# Reading a minibinder's interface with a Streptomyces YbaB/EbfC protein

The starting design is a 75-residue minibinder that sits with two helices and an N-terminal loop against its target, a YbaB/EbfC family DNA-binding protein from Streptomyces.

Target sequence: MVQLEQAREQAHRTQQALAEVSATATSRDRMVSATVDAQGAVTGLKFHSTRYRSMAAAELSAALLDTIRQAQDEATAQVSQLLQPVMPGGLDLGDALGGRGDLSEMLDAFTHGSLPGQRG

Starting design: MSDEFDFDDADFGREDIELIRDAFAELIDKVDPATGRGLLRALPKFGIDFVDDDEDRRYLQDAVDEIRERFERRR

Predicted structure:
């Protein structure tokens, strides 16, 4: 009874905290900022100057990617802190999430198959 | 109101949309599906607040649609 209730409560609190994750990063030249959610999905972009007008599309794309990656790294750190109490020992969640492309898949696995104490 | 741009938005127009469209088209090819979907959601929100001309707003929507088609074709 108590073990099941503790696991269920922790899963609910973790899911709520994950829904609140928001991370923002700014490019080195302060031209653009990107905001992402717990899944690493871009939820906002903000341009602070017209510096992009002197850039080729590839240059602007690289600046956007770098900025988005920085925001995703911050979101990964927040998610890692939220998931550490429920992860099995021996797995470094920070390293696993550093892959970026797997963040959404890891969160799906956590919510659908990784919850402690419940049968699938 | 939120300050989504920190520069004079009276200069924001079709040339800016074209540059951003081209950069996003390259970016969408390099990101994972979740990041790509988020980018496609963020693009129209930019234009709504900064583009007050119906022709430019339509042009922005066309650019978003083109990027979306490119993204979905690769999936």
């Amino acid at each position: 009874m108590v073990q099941l209730e503790q696991a269920r409560e922790q899963a609910h609190r973790t899911q709520q905290a994950l829904a609140e994750v928001s991370a923002t990063a700014t490019s080195r030249d302060r031209m653009v900022s990107a905001t992402v959610d717990a899944q690493g999905a871009v939820t906002g972009l903000k341009f602070h100057s017209t510096r992009y007008r002197s850039m080729a599309a590839a240059e602007l794309s690289a600046a956007l990617l770098d900025t988005i990656r920085q925001a995703q790294d911050e979101a990964t750190a927040q998610v890692s802190q939220l998931l550490q109490p429920v992860m099995p020992g021996g797995l470094d969640l920070g390293d696993a999430l550093g892959g970026r492309g797997d963040l959404s898949e890891m969160l799906d696995a956590f919510t659908h198959g990784s919850l402690p104490g419940q049968r699938g | 109101m939120s300050d989504e741009f920190d520069f004079d938005d009276a200069d924001f127009g079709r040339e800016d949309i074209e540059l951003i469209r081209d950069a996003f088209a390259e970016l969408i090819d390099k990101v994972d599906p979740a990041t790509g979907r988020g980018l496609l959601r963020a693009l129209p929100k930019f234009g709504i607040d900064f583009v007050d001309d119906d022709e430019d707003r339509r042009y922005l929507q066309d650019a978003v649609d083109e990027i979306r088609e490119r993204f979905e074709r690769r999936r």

The binder's first helix lies along target Y52, R53 and the helical stretch from A58 to L65. Its second helix reaches target V42, F47, I68 and Q72, while its loop runs past target F47 through T50. All structures and binding effects here, however plausible, are only predictions.

Each mutant is built on the best design so far, called the parent, and compared with it. Replacements are always in the binder.

## 1. A23L and L39A

Binder A23, in the first helix, rests against target L60 and S61; L39, in the second, meets target V42 and I68. Would these replacements be a gain or a loss for binding?

Result: A large predicted loss, so the parent stays. The mutant has no reliable modelled placement. Leucine may crowd position 23, alanine may leave a hollow at 39, or both.

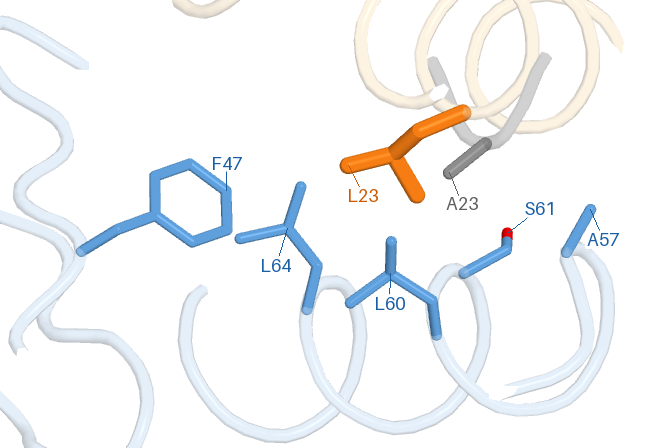
A23L near target L60, S61 and L64, with the old side chain gray, the new one orange and target residues blue. The close-ups each come from a single predicted structure, whose polar contacts are dashed; the description keeps to bonds found in a majority of the models.

## 2. E4A

Binder E4, in the loop, only grazes target K46 and F47. How does E4A compare with the parent?

Result: It probably matches the parent and is not kept. A4 just brushes target K46, suggesting that the glutamate contributes little.

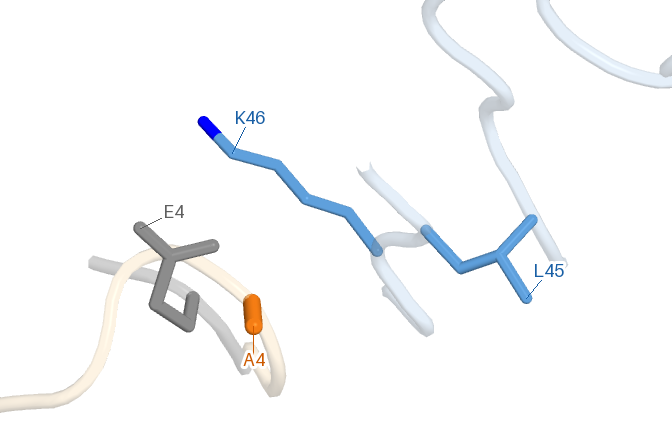
E4A beside target L45 and K46.

## 3. E26L and A42I

Binder E26, in the first helix, touches target A58; A42, in the second, hardly reaches target V42. Would the binder bind better or worse?

Result: Better, by prediction, and this becomes the parent. L26 covers target A57, A58 and S61, and I42 lies along the target strand from V42 to L45. Binder L19 and A23 also gain contacts. Both new side chains plausibly bury more nonpolar surface, though neither can be credited alone.

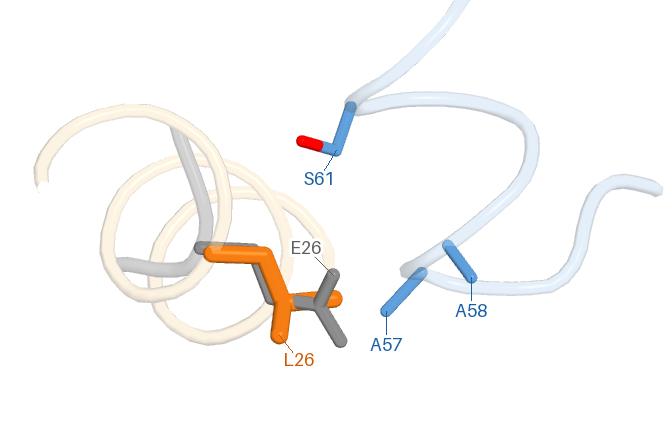
E26L beside target A57, A58 and S61.

## 4. L19F and F24I

In the first helix, binder L19 contacts target Y52, R53, A57 and L60, and F24 contacts target L45 and L64. Is this mutant a gain or a loss?

Result: Seemingly a loss in the model, so it is dropped. F19 trades target R53 for A56, while I24 scarcely reaches its partners. The shorter isoleucine may leave a hydrophobic patch underfilled, although the new ring at 19 could share the blame.

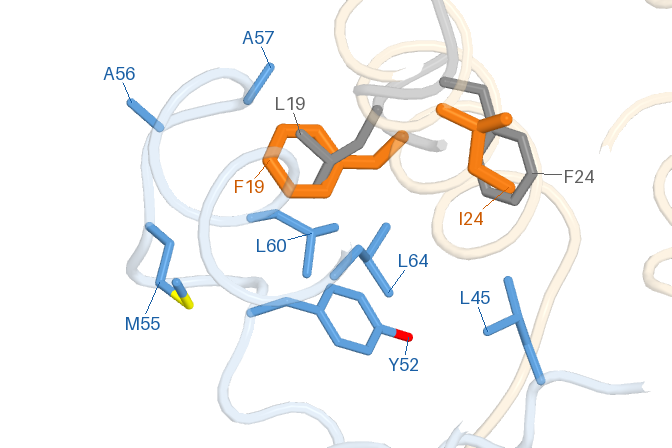
L19F and F24I among target L45, Y52, A56, A57, L60 and L64.

## 5. D11R and A34L

Binder D11, in the loop, lightly touches target R53, as A34, in the second helix, does target A41. Do these replacements weaken or strengthen the association?

Result: They are predicted to strengthen it, and both carry forward. R11 makes a backbone hydrogen bond to target R53, and L34 settles against target Q39 and A41. Leucine's longer reach may help, as may a better-seated loop; a backbone bond does not itself require arginine.

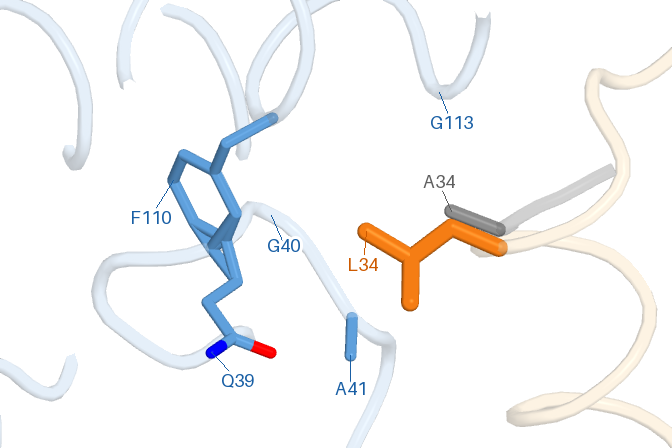
A34L beside target Q39, G40 and A41.

## 6. A23F and F46E

Binder A23 now meets target A57, L60 and S61, with a backbone hydrogen bond to S61. Binder F46, in the second helix, leans on target F47. Would changing both be a gain or a loss?

Result: A large predicted loss; the parent stands. No dependable binding arrangement emerges. A ring may not fit at 23, and glutamate puts a charge where an aromatic contact was.

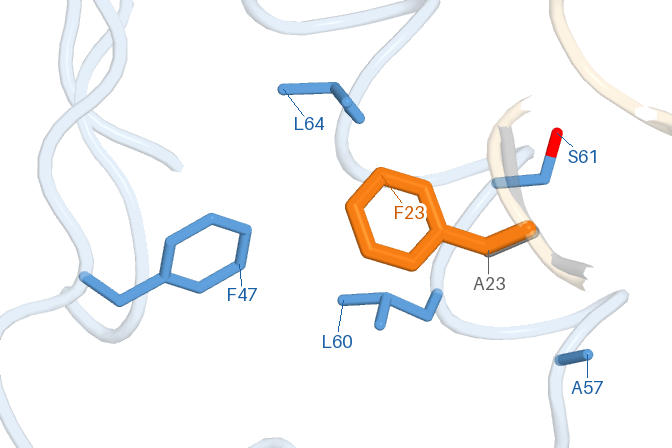
A23F near target A57, L60, S61 and L64.

## 7. F7I and I42K

Binder F7, in the loop, contacts target F47, H48, S49 and Y52, while I42 covers target V42 through L45. How does this mutant compare with the parent?

Result: It probably underperforms by a wide margin and is discarded. I7 retains only target F47. K42 hydrogen-bonds to the backbone of target T43 but leaves the neighboring residues uncovered. The new bond apparently cannot repay the nonpolar contact lost across both sites.

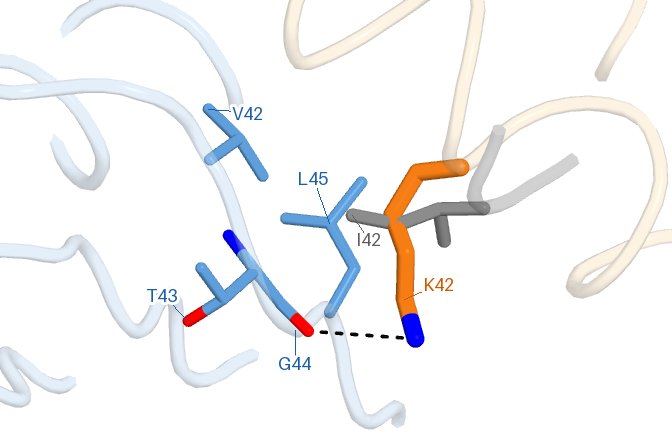
I42K beside target V42, T43, G44 and L45.

## 8. L27M

Binder L27, in the first helix, sits against target L64 and L65 and makes a backbone hydrogen bond to S61. Would the binder bind better or worse with methionine here?

Result: Better, in the prediction, making this the parent. M27 contacts target S61, L64 and L65 without that bond, and binder A23, F24 and L39 each give up some contact. The contacts do not explain the gain; flexible methionine may simply fit this surface more comfortably.

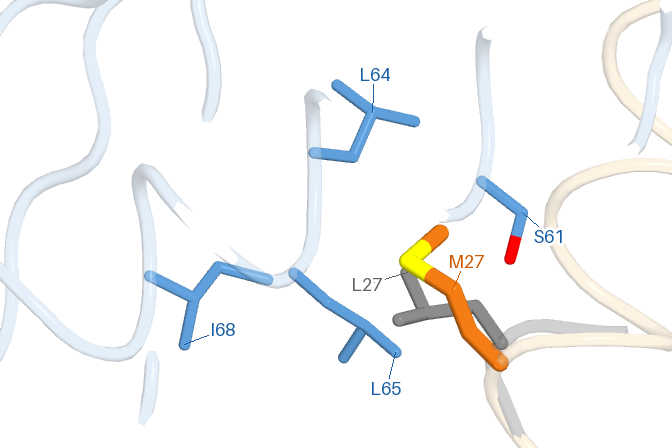
L27M beside target S61, L64, L65 and I68.

## 9. A10I

Binder A10, in the loop, has no lasting contact with the target. Is A10I a gain or a loss?

Result: Seemingly neither; a predicted wash, and it is not adopted. I10 reaches target F47 and S49, and binder F12 picks up target F47 and Y52. Added contact evidently need not mean an improvement.

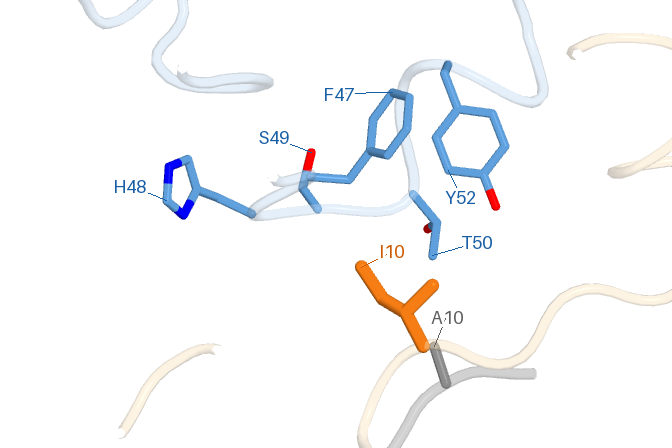
A10I near target F47, H48, S49 and T50.

## 10. S2P and K30E

Binder S2, near the N-terminus, makes no consistent target contact; K30, in the first helix, touches target L65. Do these replacements weaken or strengthen the association?

Result: They are expected to do neither, so the parent remains. P2 stays clear of the target, and E30 still touches target L65. That contact probably uses the side chain's carbon stem, which survives the charge reversal.

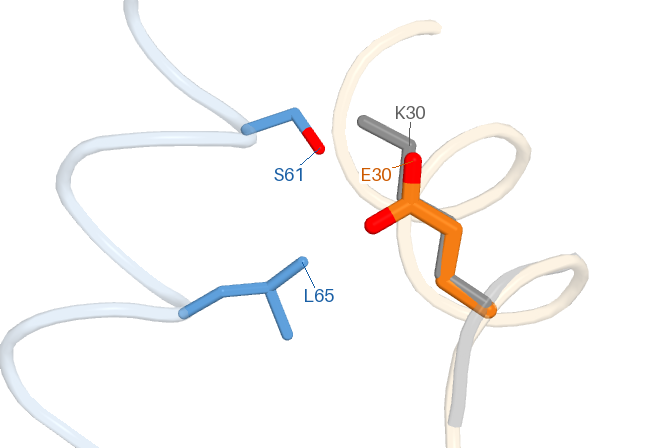
K30E near target S61 and L65.

## 11. A10I and F50Y

Neither binder A10, in the loop, nor F50, in the second helix, holds a regular contact with the target. Would this pair be a gain or a loss?

Result: A predicted gain, and both replacements join the parent. Y50 rests against target F47 and hydrogen-bonds to its backbone, presumably through the added hydroxyl. I10 spans target F47 through T50, and binder F12 gains target F47 and Y52. Since A10I alone made no clear difference, the gain points to F50Y, by itself or in cooperation with I10.

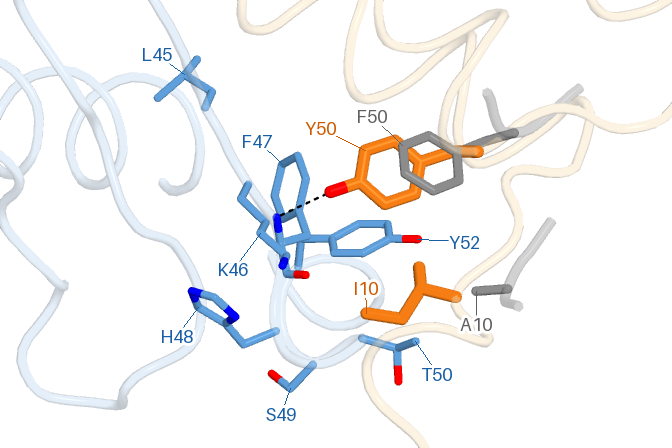
A10I and F50Y around target F47, H48, S49 and T50.

## 12. F12M and A23F

Binder F12, in the loop, contacts target F47 and Y52, and A23 faces target L60 and S61. How does this mutant measure up to the parent?

Result: It probably falls far short and is set aside. M12 keeps only target F47. F23 adds target F47, A57 and L64, but binder L19 loses target A57 and L60. The ring may displace its neighbor, while methionine gives up an aromatic contact with target Y52.

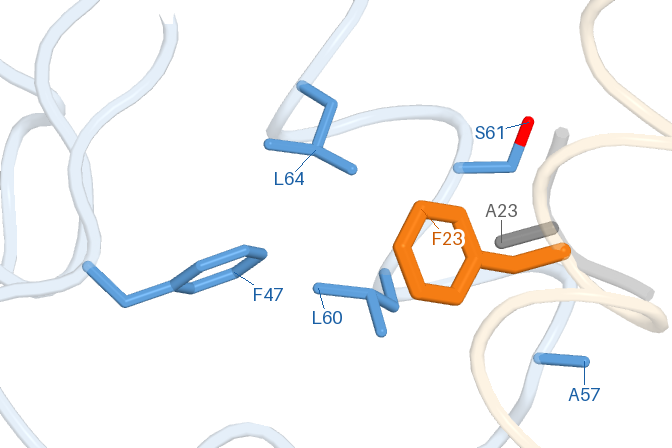
A23F among target F47, A57, L60, S61 and L64.

## 13. F12L and L34N

Binder F12 lies against target F47 and Y52, and L34 against target Q39 and A41. Would the binder bind better or worse after these replacements?

Result: Worse, apparently, in the model; the parent is retained. L12 merely skims target Y52. N34 keeps target A41 and hydrogen-bonds to the backbone of Q39. Lost aromatic packing is a plausible cause, though the more polar residue at 34 may also cost something.

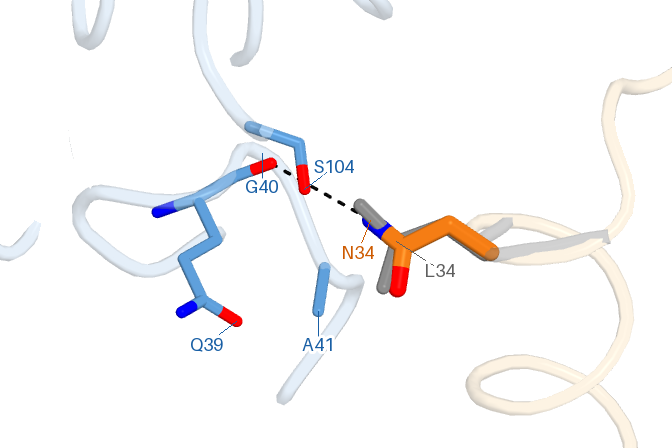
L34N beside target Q39, G40 and A41.

## 14. D16S and L19M

In the first helix, binder D16 touches target Y52 and forms a salt bridge with R53, while L19 meets target Y52, A57 and L60. Is this mutant a gain or a loss?

Result: Seemingly a large loss, by prediction, so it goes no further. The binder sits differently, with S16 hydrogen-bonded to the backbone of target L45 and M19 against target F47, S49 and T50. The salt bridge and the leucine's fit may together hold the helix in register.

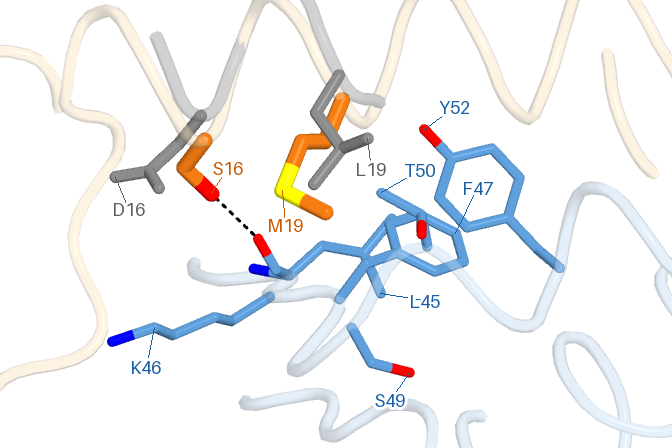
D16S and L19M near target L45, F47, S49 and T50, with the old binder laid onto the new pose.

## 15. I10H and L39F

Binder I10 covers target F47 through T50, whereas L39 now only brushes target L45 and I68. Do these replacements weaken or strengthen the association?

Result: They are predicted to weaken it greatly and are not kept. H10 leaves that stretch and hydrogen-bonds to target Y52, F39 makes only glancing contacts, and binder Y50 loses both its packing and its bond with target F47. That indirect loss may matter most, though either replacement could cause it.

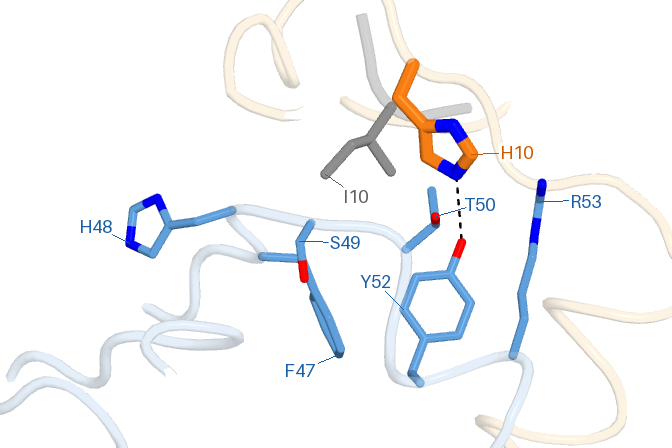
I10H near target F47, T50 and Y52.

## 16. L34F and G38S

In the second helix, binder L34 contacts target Q39 and A41, and G38 hardly meets target V42. Would these replacements be a gain or a loss?

Result: Neither one, as predicted, leaving the parent in place. F34 adds target G40 and S104, while S38 touches target A41 and V42 and hydrogen-bonds to the V42 backbone. The site seems to tolerate more bulk, but the contacts do not explain why nothing is gained.

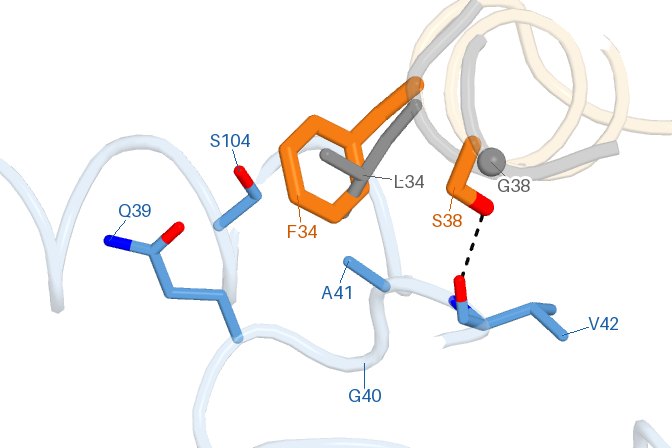
L34F and G38S near target Q39, G40, A41, V42 and S104.

## 17. I10L and R41L

Binder I10 runs along target F47 through T50; R41, in the second helix, grazes target A41 and V42. How does this mutant compare with the parent?

Result: It probably matches the parent, which stays. L10 retains only target F47, and L41 makes no sustained contact. This suggests that isoleucine's wider coverage is dispensable and that binder position 41 is peripheral.

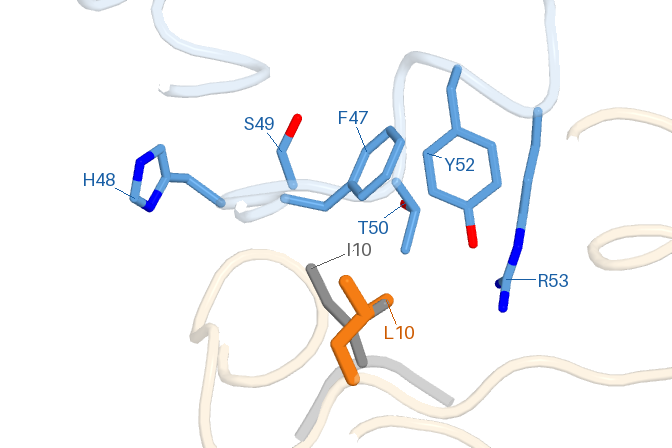
I10L near target F47, H48, S49 and T50.

## The best design

The best design is mutant 11, which carries A10I, D11R, E26L, L27M, A34L, A42I and F50Y. Its interface is modelled with confidence, and it is predicted to bind far better than the starting design.

Final sequence: MSDEFDFDDIRFGREDIELIRDAFALMIDKVDPLTGRGLLRILPKFGIDYVDDDEDRRYLQDAVDEIRERFERRR

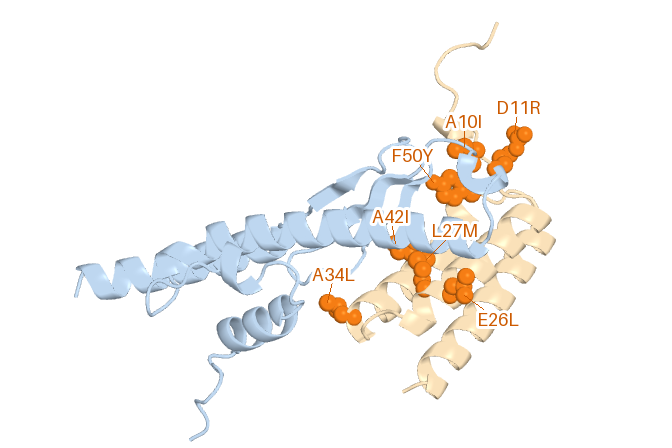
The whole final complex, with the target pale blue, the binder pale orange and side chains that differ from the start as orange spheres.

## What this target wants from a binder

The predictions favor nonpolar side chains of well-matched size along the first helix: L19, F24, L26 and M27 cover target L45, Y52 and the helical face from A57 to L65. They also favor a small residue at binder position 23 and an acidic D16 opposite target R53.

On the second helix, they favor I42 over the target strand and a sizable hydrophobic residue at 34, by target Q39 and A41. Target F47 is a hub, met by binder F12, F46, an aliphatic residue at 10, and Y50 with its hydrogen bond to the target backbone. The loop also keeps F7 against target H48 and S49, and R11 beside target R53.

The predictions argue against bulk at binder position 23, charge at 42 or 46, histidine at 10, loss of the salt bridge at 16, and removal of the rings at 7, 12 or 24. Both replacements of L39 also appear in much poorer mutants. Each warning comes from paired replacements, so the blame remains uncertain. Binder positions 2, 4, 30 and 41 look tolerant, and extra contacts or hydrogen bonds alone do not guarantee a predicted gain.